Substitutions in a minibinder directed at an FMN-binding negative transcriptional regulator

The target was an FMN-binding negative transcriptional regulator from Bacteroidota.

Target sequence: MYKFDFYTEKDQQMVIDFMKENAFALITGTGSEYPVATQVPLGIEIKDGKITLRGHIMRKTDHHLAFEKNNNVMVIFTGAHCFVSASWYTNPNIGSTWNYMTVQAKGKIRFMDELGTRNAVKEVSDKYQGTHKPGAYDELPKEYIDQMVKGIVGFTIEVESMENTFKLSQNRDPDSQRNIIEELMKRGDENSRKIAKEMIKRLD

Starting binder sequence: MTGEERERQAMFRAWLATLLDIARDLAAEGMTEKMYQGIVKIGNHKAEKKQGDPAVHQAFLEELARIYQDYLARAAQ

This is the structural model for those sequences.
């Protein structure tokens, strides 16, 4: 990610809200030959200024085994992203680029026991499916849950540091920023509209 | 009104409706006066650039103002 100060979001609540909105995140770690990775929906807890991420993964995968050997992980939260044409600038002799938003969190992953794993699955199910209806965790057969839990493991990640990039054309003149917003809204896809919204929030 | 002009005005209306949807999202999250004025300027620029129907432009400004005033009333409680 680009590491210019003018692309760094300094409002920590905006960063937390972004992570919650983009909670289906990538977890990466050190493998024996290649990096390992998985994607999961993450629960995000903030308590006493500490950020804890929670989820579950499949047992005996390459990333599960690698995380047990080296519990240092990076978690990548990816938001909207779009192409920005140089033709939209007041000076079109500058190169085209992408606008995008991301948070990278470094921390240590720790695995739960069986009870913790059951609670982790219930938590994500209750959040997305709800309770007391078809497909809810509380409506599933006990035998099914017992077998499912044998194949998975819950985890926490204690976040030690975070970096972000909210690359939103902040380094461009106000007329260029307005032109970019107009063209992204004309393009009209979800990514372009989300980027335009974030640019509007930060206009001078 | 020509067919080409009719299409241009239809696109202008649709674009302003999209901008109002963004304004509603911002009002739900917390809308500063700076954000409100920024949206006004974006709408004005589009109307000038596309020679937008003044009645459509005015209706947009009135609806945007209602969105912001409703937010201010809620925020004051």
């Amino acid at each position: 990610m680009y590491k210019f100060d003018f692309y760094t979001e300094k409002d920590q609540q905006m960063v937390i809200d972004f992570m919650k909105e983009n909670a289906f995140a990538l977890i990466t770690g050190t493998g024996s030959e290649y990096p390992v990775a998985t994607q999961v929906p993450l629960g995000i807890e903030i308590k006493d200024g500490k950020i804890t991420l929670r989820g579950h993964i499949m047992r005996k995968t390459d990333h599960h085994l690698a995380f047990e050997k080296n519990n240092n992980v990076m978690v990548i939260f990816t938001g909207a992203h779009c192409f920005v044409s140089a033709s939209w600038y007041t000076n079109p002799n500058i190169g085209s680029t992408w606008n995008y938003m991301t948070v990278q969190a470094k921390g240590k992953i720790r695995f739960m026991d069986e009870l913790g794993t059951r609670n982790a699955v219930k938590e994500v199910s209750d959040k997305y499916q709800g309770t007391h209806k078809p497909g809810a965790y509380d409506e599933l057969p006990k035998e099914y849950i017992d077998q499912m839990v044998k194949g998975i493991v819950g985890f926490t990640i204690e976040v030690e540091s975070m970096e972000n990039t909210f690359k939103l054309s902040q380094n461009r003149d106000p007329d260029s920023q307005r032109n970019i917003i107009e063209e992204l809204m004309k393009r009209g896809d979800e990514n372009s509209r989300k980027i335009a919204k974030e640019m509007i929030k930060r206009l001078d | 009104m020509t067919g080409e002009e009719r299409e241009r005005q239809a696109m202008f209306r649709a674009w302003l409706a999209t901008l109002l949807d963004i304004a509603r999202d911002l009002a739900a999250e917390g809308m500063t006066e700076k954000m409100y004025q920024g949206i006004v300027k974006i709408g004005n620029h589009k109307a000038e650039k596309k020679q937008g129907d003044p009645a459509v432009h005015q209706a947009f400004l009135e609806e945007l103002a209602r969105i912001y005033q409703d937010y201010l009333a809620r925020a004051a409680q």

All structures and binding outcomes described here were predicted by computation, and none was measured in an experiment.

The first mutant, Trp15 to Leu in binder helix 1, was predicted to bind about as well as the starting design, which remained the template, the best design so far and the basis of the next mutant. Leucine kept the packing against target Glu182 and Met185 but could not reproduce tryptophan's hydrogen bond to the Glu182 backbone, apparently at little net cost.

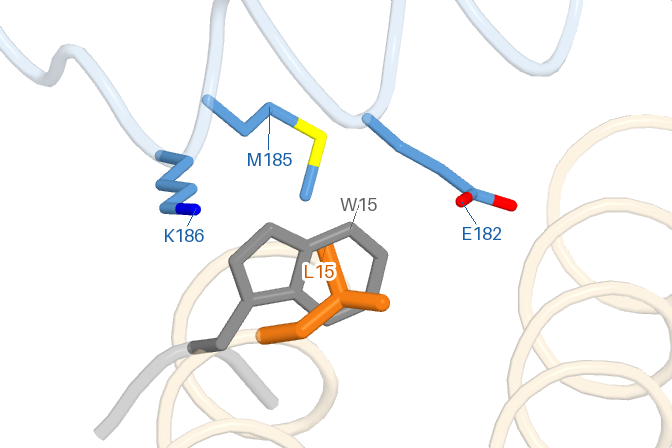
Trp15 to Leu, with the old side chain in gray, the new one in orange, and target Glu182, Met185 and Lys186 in blue. Here and below, any dashes link polar atoms that lie close in one sampled model; a bond that most other predictions lack is treated as absent in the text.

Changing Asp25 to Trp, further along helix 1, was predicted to weaken binding. The aspartate had only grazed target Lys197. The mutant could not be placed reliably on the target, so its contacts offered no explanation.

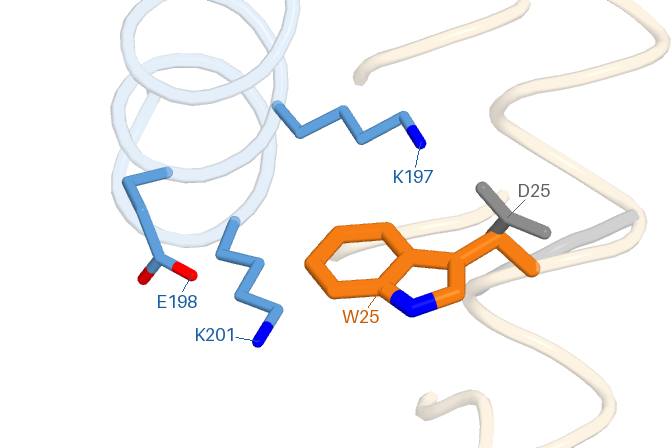
Asp25 to Trp, with target Lys197, Glu198 and Lys201.

Predicted affinity rose with Lys46 to Leu in helix 2, and this mutant became the template. Lysine had scarcely reached target Glu182, whereas leucine lay against it, probably using the glutamate's methylene groups as a nonpolar surface. Binder Lys50 gained a salt bridge to Glu182, and binder Trp15 and Lys34 met target Lys186 and Arg202, respectively. In exchange, binder Ile22 parted from target Met185, and binder Ile39 from target Ile200.

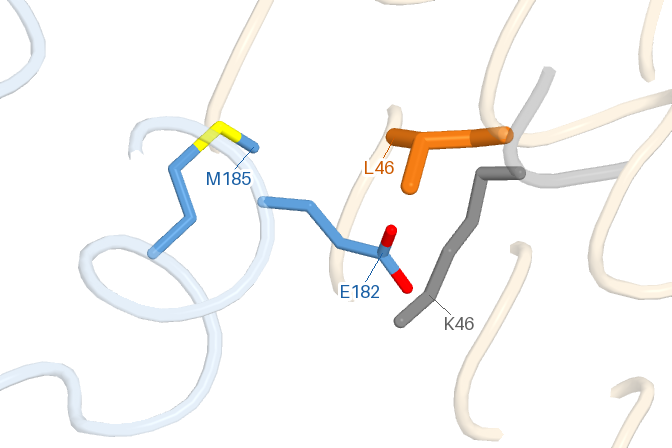
Lys46 to Leu, with target Glu182 and Met185.

Leu26 to Ile in helix 1 was predicted to strengthen binding greatly and was carried forward with Leu46. Both isomers rested against target Lys197 and Lys201, so the size of the gain was not evident from their partners. The branching of isoleucine may have seated the helices differently: binder Ile39 recovered its contact with target Ile200, and binder Glu29 renewed a salt bridge to target Lys201, although it also approached the like-charged target Glu198.

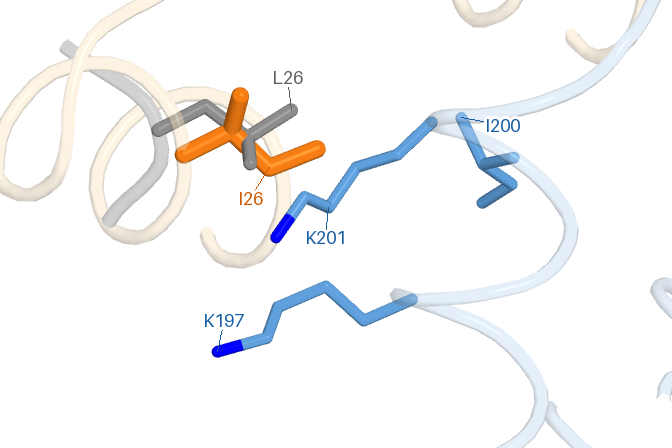
Leu26 to Ile, with target Lys197, Ile200 and Lys201.

The mutant carrying Lys34 to Met in helix 2 was expected to be a weaker binder than the template. Lysine had lain along target Arg202 and formed a salt bridge with Asp204, the target's last residue. Methionine, similar in length but uncharged, only brushed target Leu203, suggesting that the positive charge helped to hold this terminal loop.

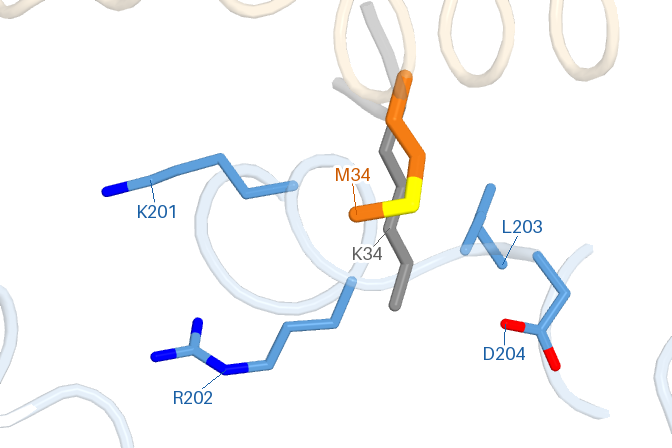
Lys34 to Met, with target Lys201, Arg202, Leu203 and Asp204.

At the adjacent position, Met35 to Glu was predicted to impair binding severely. Glutamate touched target Lys201, as methionine had, but formed no salt bridge with it, and binder Lys34 lost its contact with target Arg202. The carboxylate probably paid a cost for shedding water at a site better suited to a nonpolar side chain.

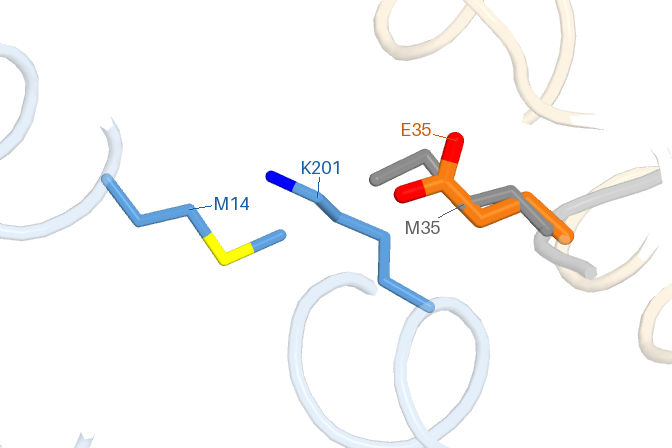
Met35 to Glu, with target Met14 and Lys201.

Asp21 to Asn in binder helix 1 left predicted affinity essentially unchanged and was not retained. Both side chains made only glancing contact with target Arg193, so the negative charge seemed to contribute little.

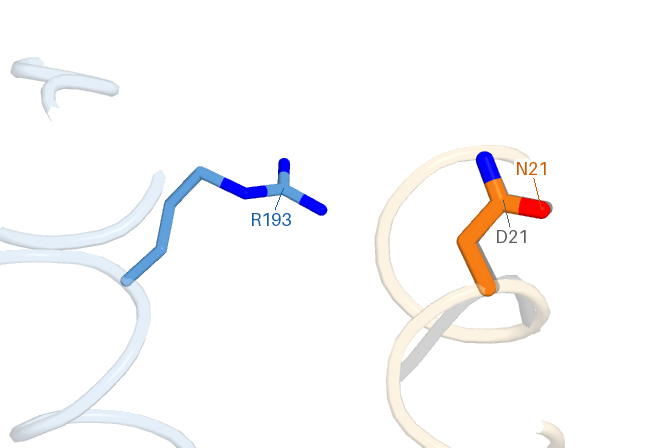
Asp21 to Asn, with target Arg193.

Predicted affinity fell sharply with Glu29 to Asp in helix 1. Glutamate had formed salt bridges with target Lys197 and Lys201, despite lying near target Glu21 and Glu198. Aspartate escaped those like charges but kept only the bridge to Lys197, and binder Lys34 lost contact with target Arg202. Since the charge was conserved, the shorter reach was the likely cause.

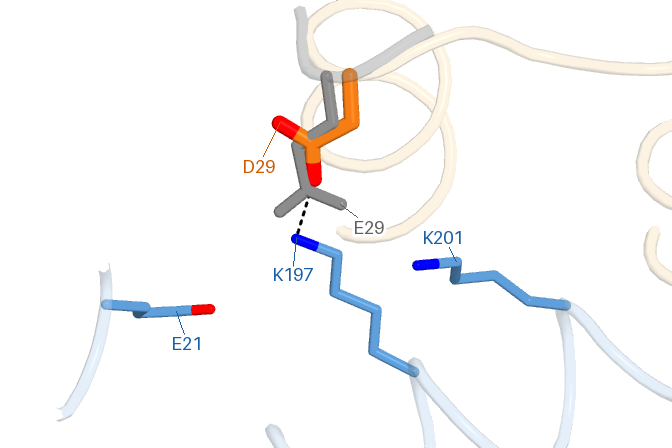
Glu29 to Asp, with target Glu21, Lys197 and Lys201.

With Asp25 to Tyr, the design was predicted to bind far worse. In this template the aspartate formed a salt bridge with target Arg193, which a neutral aromatic ring could not replace. Lost charge or added bulk may have been responsible, but the modelling gave no dependable arrangement of the mutant complex in which to examine either idea.

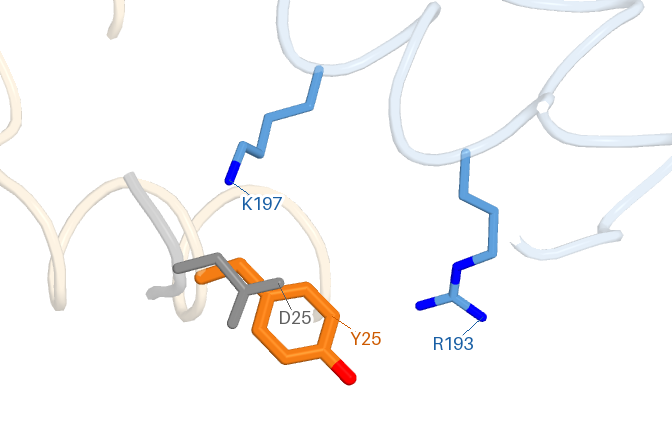
Asp25 to Tyr, with target Arg193 and Lys197.

Trp15 to Leu, now made alongside Leu46 and Ile26, was predicted to improve binding greatly and entered the template. Here tryptophan had contacted target Glu182 and Lys186 without its earlier backbone hydrogen bond, whereas leucine settled against Met185 and Lys186. Binder Met11 also reached Lys186, and binder His45 gained a hydrogen bond to target Asn179, while binder Lys34, Ile39 and Lys41 lost packing near the target's C-terminus. With no hydrogen bond left to sacrifice, the smaller side chain may simply have fitted better, which would explain why a previously neutral substitution now helped.

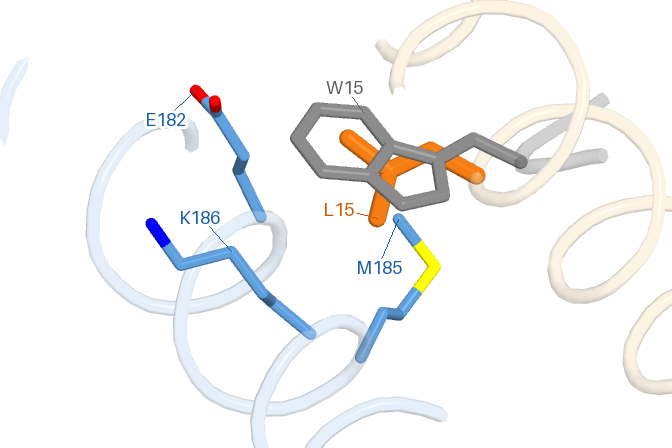
Trp15 to Leu, with target Glu182, Met185 and Lys186.

The Met11 to Gln mutant, altered in helix 1, was predicted to bind much like the template, which was kept. Methionine's contact with target Lys186 disappeared, and glutamine found no lasting partner. Binder His45 lost its hydrogen bond to target Asn179 while binder Lys34 returned to target Arg202, changes that were apparently minor or offset one another.

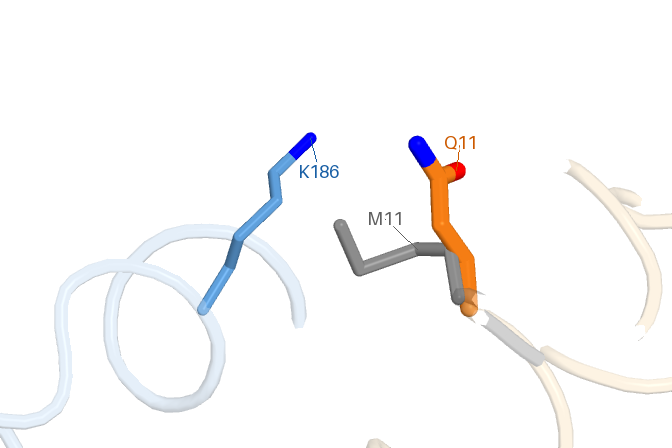
Met11 to Gln, with target Lys186.

Leu15 to Lys was expected to give a much weaker binder. Lysine exchanged the packing against target Met185 and Lys186 for a salt bridge with Glu182, and the binder shifted on the target. Binder Thr18 and Leu19 left Met185, Thr18 and Ile22 moved against Glu182, and binder Glu29 paired with target Arg193. The new charge pairs seemed a poor replacement for the nonpolar cluster around Met185.

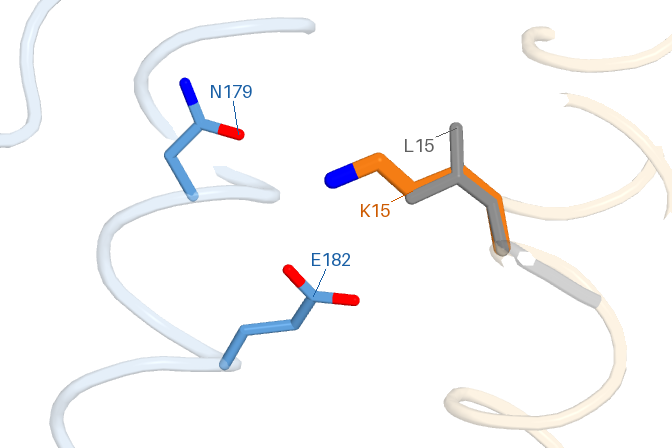
Leu15 to Lys, with the old binder superimposed on the new pose and target Asn179 and Glu182 drawn.

Ile26 to Glu was predicted to weaken binding. Isoleucine had spanned target Lys197 and Lys201, whereas glutamate engaged only Lys197, through packing and a salt bridge. Binder Glu29 lost its own bridge to that lysine, and binder Ile22 lost contact with target Met185 and Ile200. The added acid thus appeared to compete for an existing partner while disturbing nearby packing.

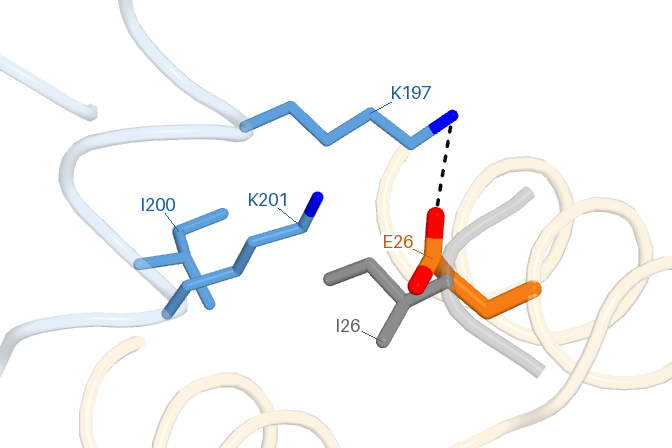
Ile26 to Glu, with target Lys197, Ile200 and Lys201.

Predicted affinity fell when Asp25 was changed to His. Both residues only skimmed target Lys197, leaving no clear local explanation. Elsewhere some packing was gained, including that of binder Ile26 and Ile39 with target Ile200, but binder Ile42 left target Arg178 and binder His45 lost its hydrogen bond to target Glu182. Together with the tryptophan and tyrosine mutants, this suggested a preference for a small or acidic residue at position 25.

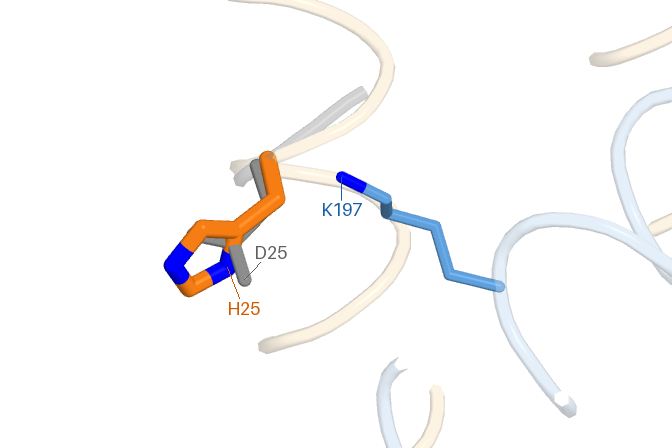
Asp25 to His, with target Lys197.

Lys50 to Gly in helix 2 made no appreciable difference to predicted binding and was not adopted. The salt bridge to target Glu182 vanished with the side chain, and binder Met11 left target Lys186, while binder His45 gained packing with target Asn179 and Glu182. The bridge may have been dispensable because binder Lys49 already paired with the same glutamate.

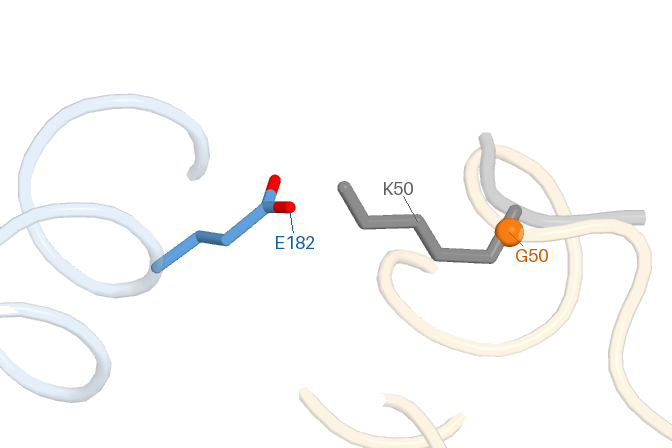
Lys50 to Gly, with target Glu182.

His45 to Trp, also in helix 2, was predicted neither to strengthen nor to weaken binding, so the template stood. Histidine had rested against target Arg178 and formed hydrogen bonds with Asn179 and Glu182. Tryptophan lay across the same residues without those bonds, its broader surface perhaps compensating for them.

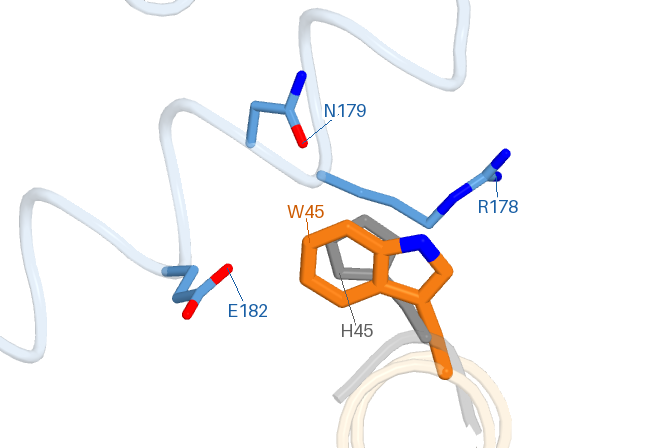
His45 to Trp, with target Arg178, Asn179 and Glu182.

Predicted affinity held steady with Ile26 to Val, and isoleucine was retained. Valine preserved the contacts with target Lys197 and Lys201, while binder Ile39 and Ile42 closed on target Ile200 and binder His45 lost its hydrogen bond to target Asn179. Unlike leucine and glutamate, valine and isoleucine branch at the beta carbon, a shape that this site may prefer.

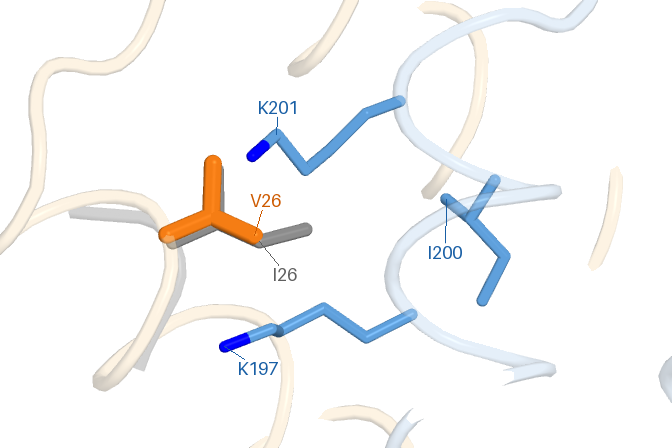
Ile26 to Val, with target Lys197, Ile200 and Lys201.

Ala65 to Phe in helix 3 was predicted to impair binding. Neither residue made persistent contact with the target, although binder His45 lost its hydrogen bond to target Glu182. The large ring may have disturbed the binder's own helical packing, but the interface contacts did not establish a cause.

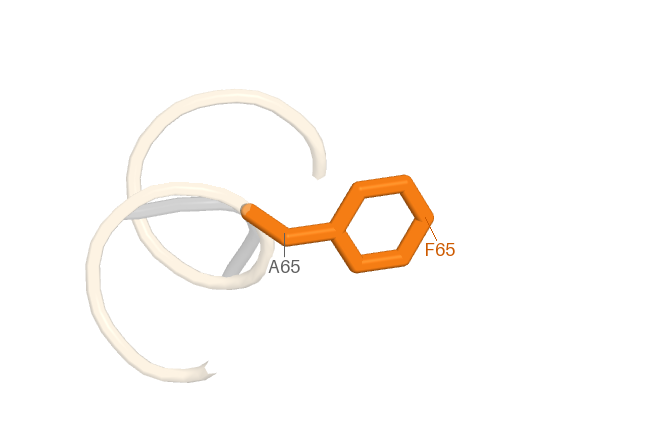
Ala65 to Phe, with no target residue near enough to be drawn.

The best design of the series combined Trp15 to Leu, Leu26 to Ile and Lys46 to Leu. It was expected to be a far stronger binder than the starting design, and its interface was modelled with confidence.

Final binder sequence: MTGEERERQAMFRALLATLLDIARDIAAEGMTEKMYQGIVKIGNHLAEKKQGDPAVHQAFLEELARIYQDYLARAAQ

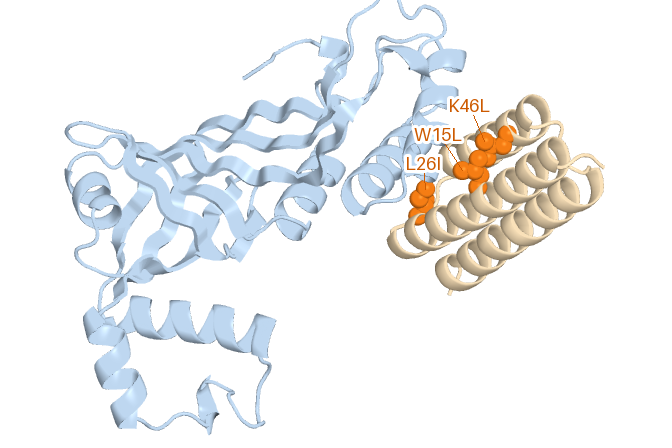
The whole final complex, with the target in pale blue, the binder in pale orange and the side chains that differ from the start as orange spheres.

Overall, the predictions favored a binder that laid nonpolar side chains along the target's C-terminal helices, including the hydrocarbon portions of their charged residues. In binder helix 1, Leu15, Thr18, Leu19 and Ile22 gathered around target Met185, although only position 15 was varied, and leucine surpassed tryptophan there only once Ile26 and Leu46 were present. Target Lys197 and Lys201 were best met by isoleucine or valine at binder position 26 and a glutamate long enough to bridge both at 29, with methionine at 35 against Lys201. Helix 2 also favored leucine at 46 against target Glu182 and lysine at 34 beside target Asp204. Binder Ile42 and Lys49, which were not varied, supplied further packing and a salt bridge, while positions 11, 21, 45 and 50 tolerated the substitutions tried.

The predictions argued against placing lysine at binder position 15 or glutamate at 26 or 35, even with an opposite charge close by on the target. They also disfavored shortening Glu29, removing the charge of Lys34, and introducing aromatic rings at position 25 or phenylalanine at position 65.